User: The target is a bacterial N-acetyltransferase domain-containing protein.

Target sequence: MIRRVELQDAKAIAAIYNEYVIHSVVTFDIEPVREEDMRGRIAGISAHYPYFVCESDGKVVGYCYAHPWKQRVAYGHTLETTVYLLPDCVGKGMGTQLMMRLIEECRREGYHALIACLTEPNEDSTSLHTKLGFQKVSHFKEVGLKFGRWLDVSDYELIL

Starting nanobody, numbered sequentially along the chain: EVQLVESGGGLVQPGRSLTLSCAASGFTLSDYVMGWYRQAPGKQRELVAAIYDEGTYYADSVKGRFTISRDNAKNSIYLQMNSLRPEDTALYYCAAANLRPGGRPYWGQGTQVTVSS

A model of the two together, with the target as the first chain:
């Protein structure tokens, strides 16, 4: 079930994100994010921008949100998107449901373009975004460092 | 050098007002979710108010009494605290959180607010 985020989801959302912080290169954070920090992000973003969670059996198992890609007025119709799922829930259609809900809301609100910033490799996220119609528009080599490895970042774009 | 510096704390009587300020240097605060947090002795730090773009958030315990605002020209945020109560006594922190996954939030050192007769 997809629903709007509530501030009490901050604990579950931080837990989901921290799985990837600790065990993967898909985010460049190296220290777990505290629940209080996540609560602040959620409160600020969701006051005006789309932010959804996926519930399964009464448990938050994934989230997605959008925010301004860049602050200059000319970029005001372009948002950056983020989606995360518990690892055990990847590949079950929940990411598609989350992102479709987010895309529809962004389209309804009159936005023109969505940008997703992905660390490479991230085959699950790449497949999801490609299936949803995003196209790869940039590739930055070795711009991140985690676990002693230099990592690439690519941007994906969806015109709404 | 990135810094967040809070000011405006003090000792005040119940029912009075204070304005807290947080000046940011080394980054443009409008690019971040800016927040005010507080920590009372023996308690966990709690989110009081947040601001990003046109959106604001207030904790239920302060809604209607506190107002967060932003001045981009001064690269600062403010917390107007009206009708202060003894339970508002805490160390108040300014924080800046990145919108993207990644990046550590910036925290100020805090300014003490004490509400007592």
């Amino acid at each position: 079930m997809i629903r709007r985020v509530e501030l009490q989801d901050a604990k579950a959302i931080a837990a989901i994100y921290n799985e990837y912080v600790i065990h993967s290169v898909v985010t460049f954070d190296i220290e777990p994010v505290r629940e209080e920090d996540m609560r602040g992000r959620i409160a600020g973003i969701s006051a005006h921008y789309p932010y959804f969670v996926c519930e399964s059996d009464g448990k938050v198992v994934g989230y997605c949100y959008a925010h301004p890609w860049k602050q200059r007025v000319a970029y005001g119709h372009t948002l950056e998107t983020t989606v995360y799922l518990l690892p055990d829930c990847v590949g079950k259609g929940m990411g598609t449901q989350l992102m479709m809900r987010l895309i529809e809301e962004c389209r309804r609100e009159g936005y023109h373009a969505l940008i997703a910033c992905l660390t490479e490799p991230n085959e699950d996220s790449t497949s999801l975004h490609t299936k949803l119609g995003f196209q790869k528009v940039s590739h930055f080599k070795e711009v991140g460092l985690k676990f002693g490895r230099w990592l690439d970042v690519s941007d994906y774009e969806l015109i709404l | 050098e990135v810094q967040l510096v809070e000011s405006g704390g003090g000792l005040v009587q119940p029912g009075r007002s204070l304005t807290l300020s947080c000046a940011a240097s080394g980054f443009t605060l409008s690019d971040y979710v800016m927040g005010w947090y507080r920590q009372a002795p023996g308690k966990q730090r709690e989110l009081v108010a947040a601001i990003y773009d046109e959106g604001t958030y207030y904790a239920d315990s302060v809604k209607g009494r506190f107002t967060i605002s932003r001045d981009n020209a001064k690269n600062s945020i403010y917390l107007q605290m009206n009708s202060l109560r003894p339970e508002d006594t805490a160390l108040y922190y300014c924080a800046a959180a990145n919108l993207r996954p990644g990046g550590r939030p910036y925290w100020g050192q805090g300014t003490q607010v004490t509400v007592s007769s």

All structures and outcomes here are computed predictions, not measurements.

The first step is E54R, in the binder's CDR2, where Glu54 only grazes target His48. Evaluate its effect on affinity.

Reply: Predicted affinity increases. Arg54 rests against target His48 and hydrogen-bonds to both His48 and Tyr111, probably because its longer side chain brings donor groups within reach. Nearby, binder Tyr52 gives up a hydrogen bond to target Gln71 and gains contact with Ile45 and His67. E54R joins the parent sequence, the best design so far, on which each new step builds.

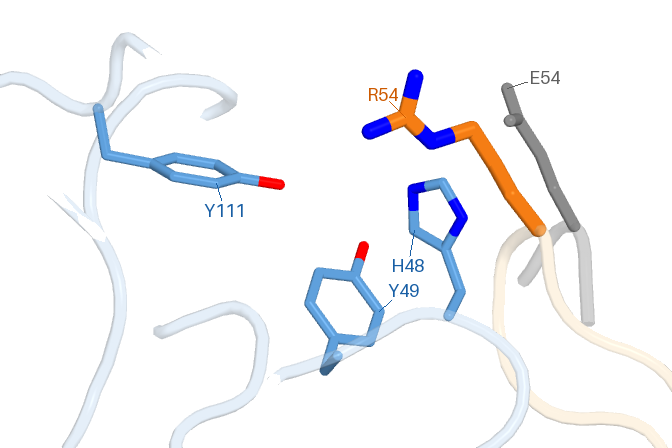
Close-up of E54R, with the old side chain gray, the new one orange, and target His48, Tyr49 and Tyr111 blue. Each close-up shows one of several predicted models, with close polar atoms joined by dashes; some don't hold up in repeat predictions, and the text doesn't count them.

User: Val33 in CDR1 lies against target Arg41 and Gly44. How would binding shift if the binder took on V33D?

Reply: It would likely weaken sharply, and the parent sequence keeps valine. No reliable bound arrangement emerges. Although Arg41 might look like a salt-bridge partner, the likely problem is the cost of stripping water from a carboxylate pressed against the target helix.

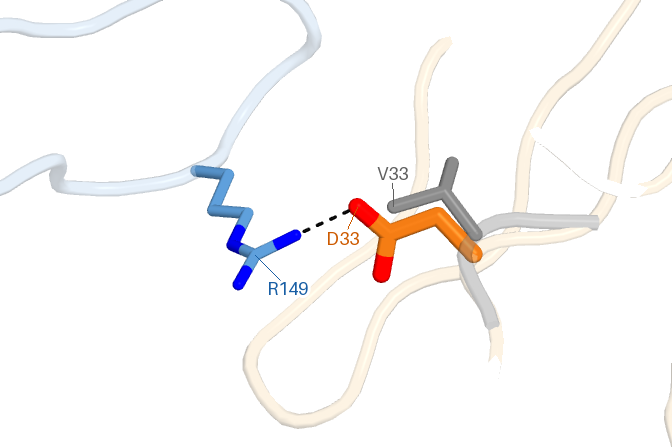
V33D, with the parent overlaid on the new pose and target Arg149 drawn.

User: In CDR3, Leu99 touches target Ile45 and His67, while Arg100 forms a salt bridge with target Glu80 and a hydrogen bond to the Trp69 backbone. How do L99P and R100D together change affinity?

Reply: They probably raise it, and both enter the parent sequence. Pro99 keeps the leucine's contacts and adds a backbone hydrogen bond to target Tyr65, while binder Gly103 gains one to target Arg41. Asp100 leans on target His67 but puts a negative charge near Glu80. Proline may stiffen the loop enough to offset that repulsion, though neither replacement can be credited alone.

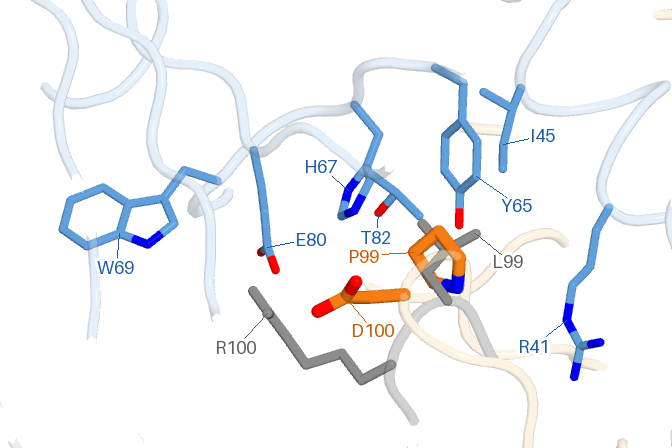
L99P and R100D among target Arg41, Ile45, Tyr65, His67, Trp69, Glu80 and Thr82.

User: Asp31 in CDR1 just brushes target Gln71. What verdict would you give D31H?

Reply: Neutral; predicted binding is about flat. His31 makes fuller contact with Gln71, but leaning on a polar loop residue seems to be worth little. The parent sequence retains Asp31.

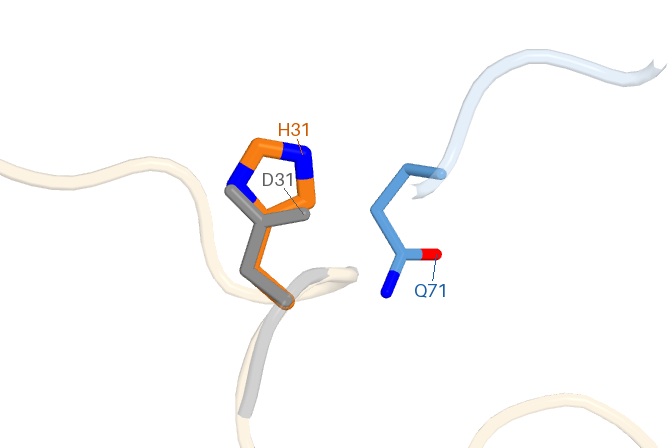
D31H beside target Gln71.

User: Asp53 in CDR2 hydrogen-bonds to target Tyr49 and sits against both Tyr49 and Pro68. Evaluate the effect of D53F.

Reply: No discernible effect on affinity is predicted, so Asp53 stays. The phenyl ring touches target Tyr49, Pro68 and Gln71 but cannot make the hydrogen bond. Binder Ser30 gains a hydrogen bond to target Gln71, while binder Pro99 loses contact with target Ile45. These gains and losses plausibly cancel.

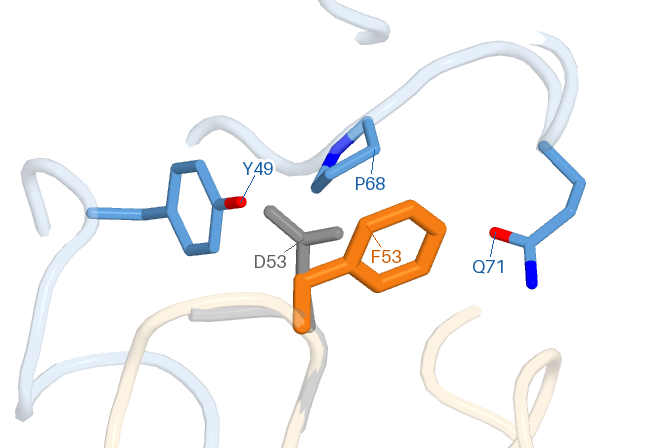
D53F with target Tyr49, Pro68 and Gln71.

User: Also in CDR2, Arg54 rests on target His48, and Thr56 hardly reaches target Ala47. How would binding shift with R54I and T56Y together?

Reply: It would likely weaken greatly, and neither replacement is kept. The binder cannot be placed with confidence. Isoleucine lacks arginine's reach and polar tip, and tyrosine may crowd the target helix, but this step cannot separate the two effects.

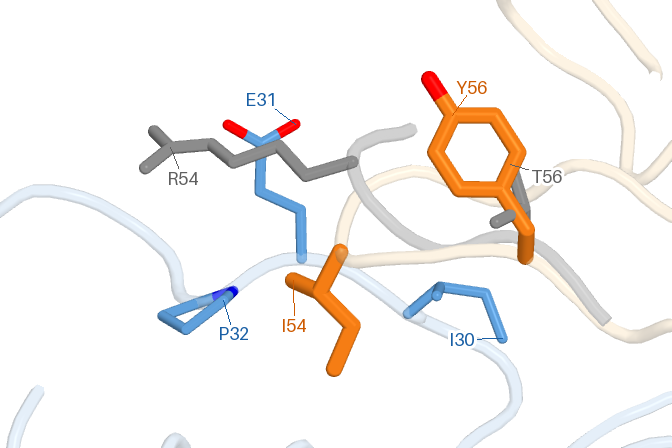
R54I and T56Y, with the parent overlaid on the new pose and target Ile30, Glu31 and Pro32 drawn.

User: Pro99 in CDR3 contacts target Ile45 and His67, and its backbone hydrogen-bonds to Tyr65. How does P99S change affinity?

Reply: It probably lowers it severely, so Pro99 remains. The modelled complex is too uncertain to read contacts from. Both leucine and proline offer this patch a nonpolar surface, which suggests that serine is too small and polar. It may also loosen the loop.

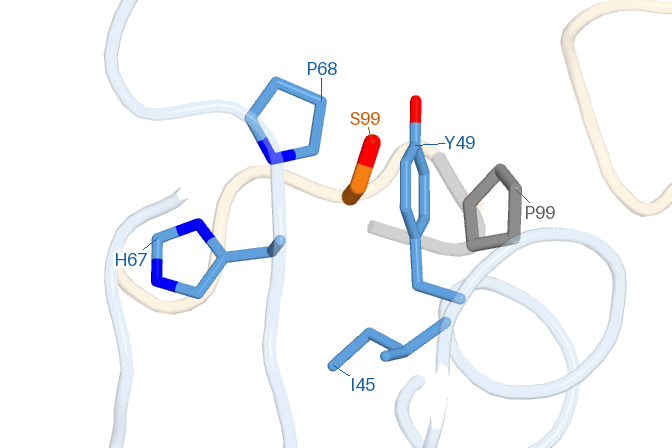
P99S, with the parent overlaid on the new pose and target Ile45, Tyr49, His67 and Pro68 drawn.

User: In the current parent sequence, Val33 sits against target Arg41 and Ile45. What verdict would you give V33N?

Reply: Strongly unfavourable; predicted binding falls a long way, and valine stays. As with aspartate, no dependable pose appears. Since asparagine is neutral, charge alone cannot explain both results, and the position more likely needs a nonpolar side chain.

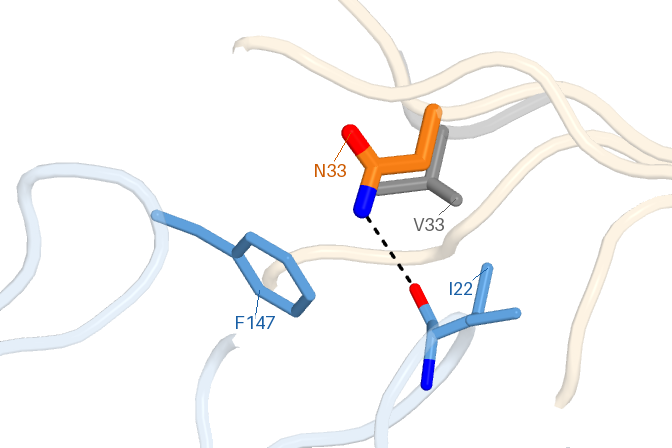
V33N, with the parent overlaid on the new pose and target Ile22 and Phe147 drawn.

User: Tyr52 in CDR2 touches target Gly44, Ile45, Tyr49, His67 and Pro68, and hydrogen-bonds to His67. Evaluate the effect of Y52A.

Reply: Predicted affinity decreases steeply, and the replacement is dropped. The binder finds no convincing position. Alanine removes both the ring and its hydroxyl, presumably leaving a gap where tyrosine bridges a helix and a strand of the target.

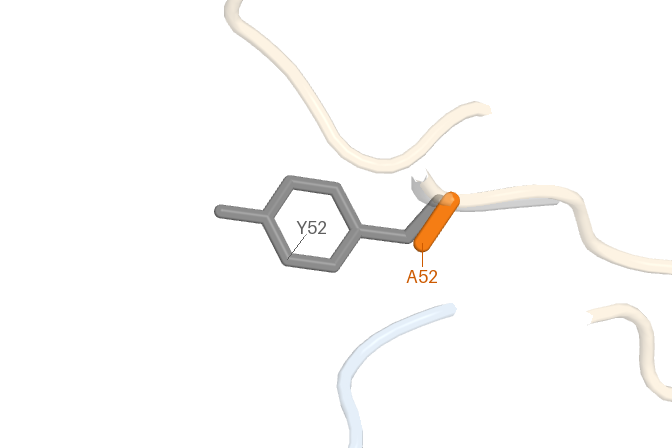
Y52A, with the parent overlaid on the new pose.

User: The backbone of Gly103 in CDR3 hydrogen-bonds to target Asp29 and Arg41. How would binding shift if the binder took on G103A?

Reply: It would probably not shift. Ala103 keeps the bond to Asp29 and loses the one to Arg41, which suggests that a methyl group fits and that the second bond matters little. The parent sequence keeps glycine.

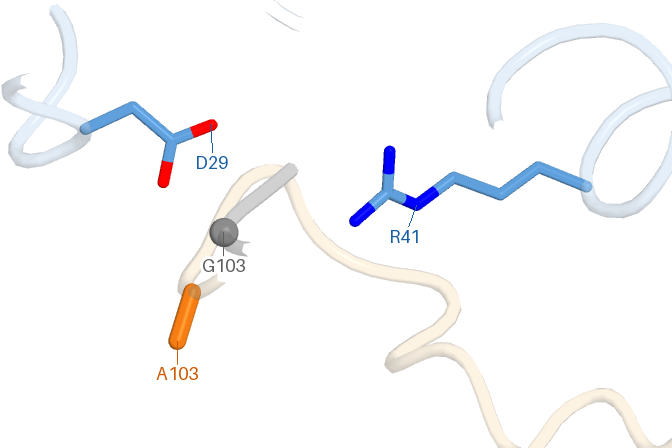
G103A with target Asp29 and Arg41.

User: Pro101 in CDR3 lies against target Tyr17. How does P101R change affinity?

Reply: It probably lowers it, so proline is retained. Arg101 skims target Tyr17, the stretch from Val26 to Asp29, Cys117 and Thr119 without settling against any of them. Binder Trp107 also loses contact with target Glu36. A compact ring seems to suit this spot better than a long, flexible, charged chain.

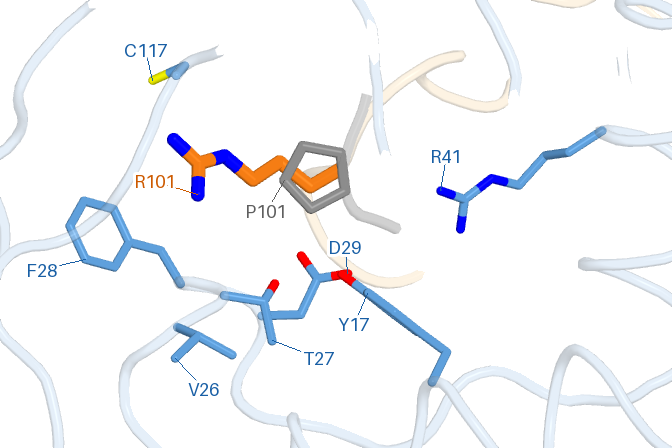
P101R among target Tyr17, Val26, Thr27, Phe28, Asp29, Arg41 and Cys117.

User: Binder Tyr52 spans the target from Gly44, Ile45 and Tyr49 across to His67 and Pro68. What verdict would you give Y52W?

Reply: Very unfavourable; computed binding drops heavily, and Tyr52 stays. There is no trustworthy pose to inspect. Tryptophan is aromatic too, but it is bulkier and lacks the hydroxyl. Taken with the alanine result, this points to a site that needs tyrosine's particular shape, and perhaps its hydrogen bond.

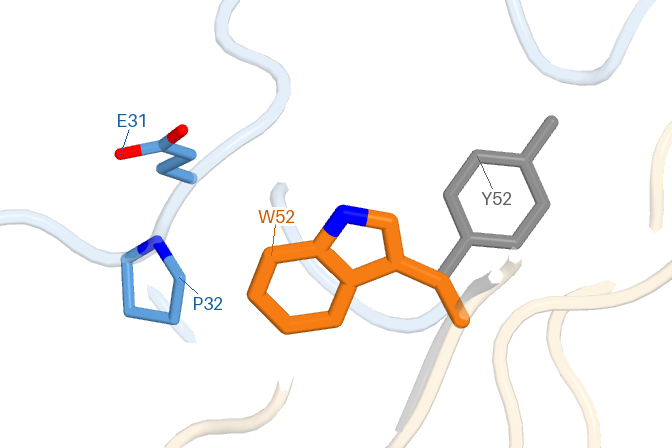
Y52W, with the parent overlaid on the new pose and target Glu31 and Pro32 drawn.

User: Binder Arg54 lies against target His48. Evaluate the effect of R54T.

Reply: Affinity is predicted to decrease greatly, so arginine remains. Thr54 scarcely reaches His48, much like the original glutamate. Arginine's length and hydrogen-bonding tip probably both matter, although the local change in contacts does not fully explain so large a loss.

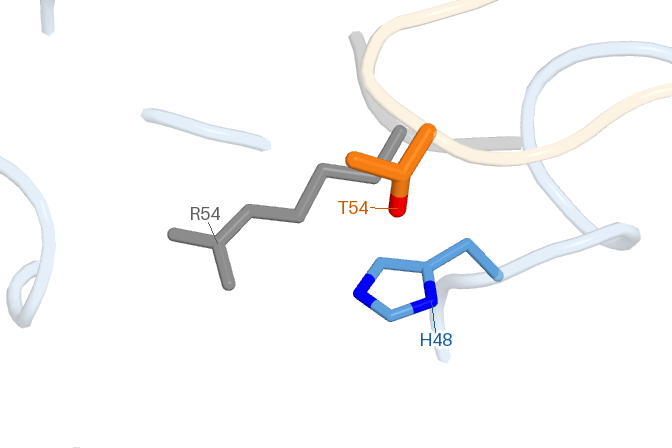
R54T beside target His48.

User: Ala97, at the base of CDR3, touches target Arg41. How would binding shift with A97L?

Reply: It would probably strengthen, and A97L enters the parent sequence. Leu97 lies against target Asp37 and Gly40 instead of Arg41. Binder Tyr37, in the framework, gains contact with target Glu36 and a hydrogen bond to the Gly40 backbone, while binder Gly102 loses its backbone bond to target Asp29. The larger nonpolar side chain likely fills spare room along the helix and seats the framework more snugly.

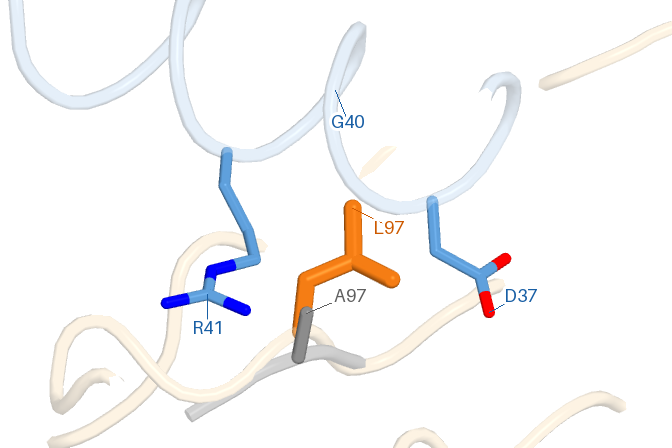
A97L with target Asp37, Gly40 and Arg41.

User: Gly102 in CDR3 makes only glancing contact with target Tyr17, Thr27 and Asp29. How does G102H change affinity?

Reply: It probably lowers it a great deal, and glycine stays. His102 contacts target Phe28, Cys117 and Leu118 and hydrogen-bonds to Thr119, but the interface rearranges elsewhere. Binder Arg45 switches its salt bridge from target Glu36 to Asp37, and binder Tyr37 and Arg54 lose their hydrogen bonds to target Gly40 and His48, respectively. Making room for the ring appears to shift the whole binder, at a cost that the new contacts do not repay.

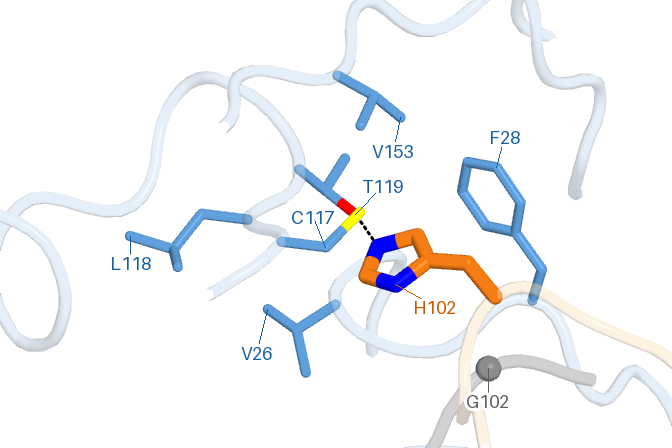
G102H, with the parent overlaid on the new pose and target Val26, Phe28, Cys117, Leu118, Thr119 and Val153 drawn.

User: Which variant ranks highest overall?

Reply: The one carrying E54R, A97L, L99P and R100D. It is predicted to bind far better than the starting nanobody, and its interface is modelled with confidence.

Its sequence is: EVQLVESGGGLVQPGRSLTLSCAASGFTLSDYVMGWYRQAPGKQRELVAAIYDRGTYYADSVKGRFTISRDNAKNSIYLQMNSLRPEDTALYYCAALNPDPGGRPYWGQGTQVTVSS

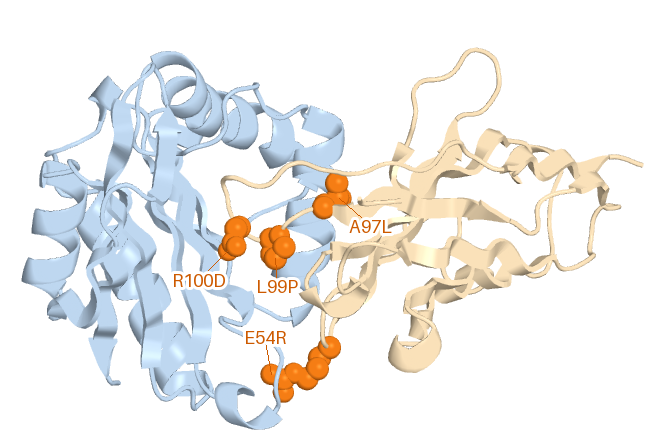
The whole final complex, with the target pale blue, the binder pale orange and the side chains that differ from the start as orange spheres.

User: What does this target want from a binder?

Reply: The predictions favour a close fit along the target helix from Glu36 to His48 and the neighbouring strand from Tyr65 to Pro68. On the binder, that means a compact nonpolar valine at 33, tyrosine at 52 to bridge helix and strand, arginine at 54 to reach target His48 and Tyr111, and leucine at 97 to fill space along the helix. Framework residues Tyr37, Arg45, Leu47 and Trp107 also meet that helix, though no step tests them.

Further along CDR3, they favour proline at 99 against target Ile45 and His67, proline at 101 against target Tyr17, and glycine at 102. Binder Asp100 accompanies Pro99, but its own contribution is unresolved. Binder positions 31, 53 and 103 each tolerate the replacement tried, with no predicted gain.

They argue against polar side chains at 33, serine at 99, a much smaller or larger residue at 52, a short one at 54, and bulky additions at 101 or 102, even where these reach more of the target.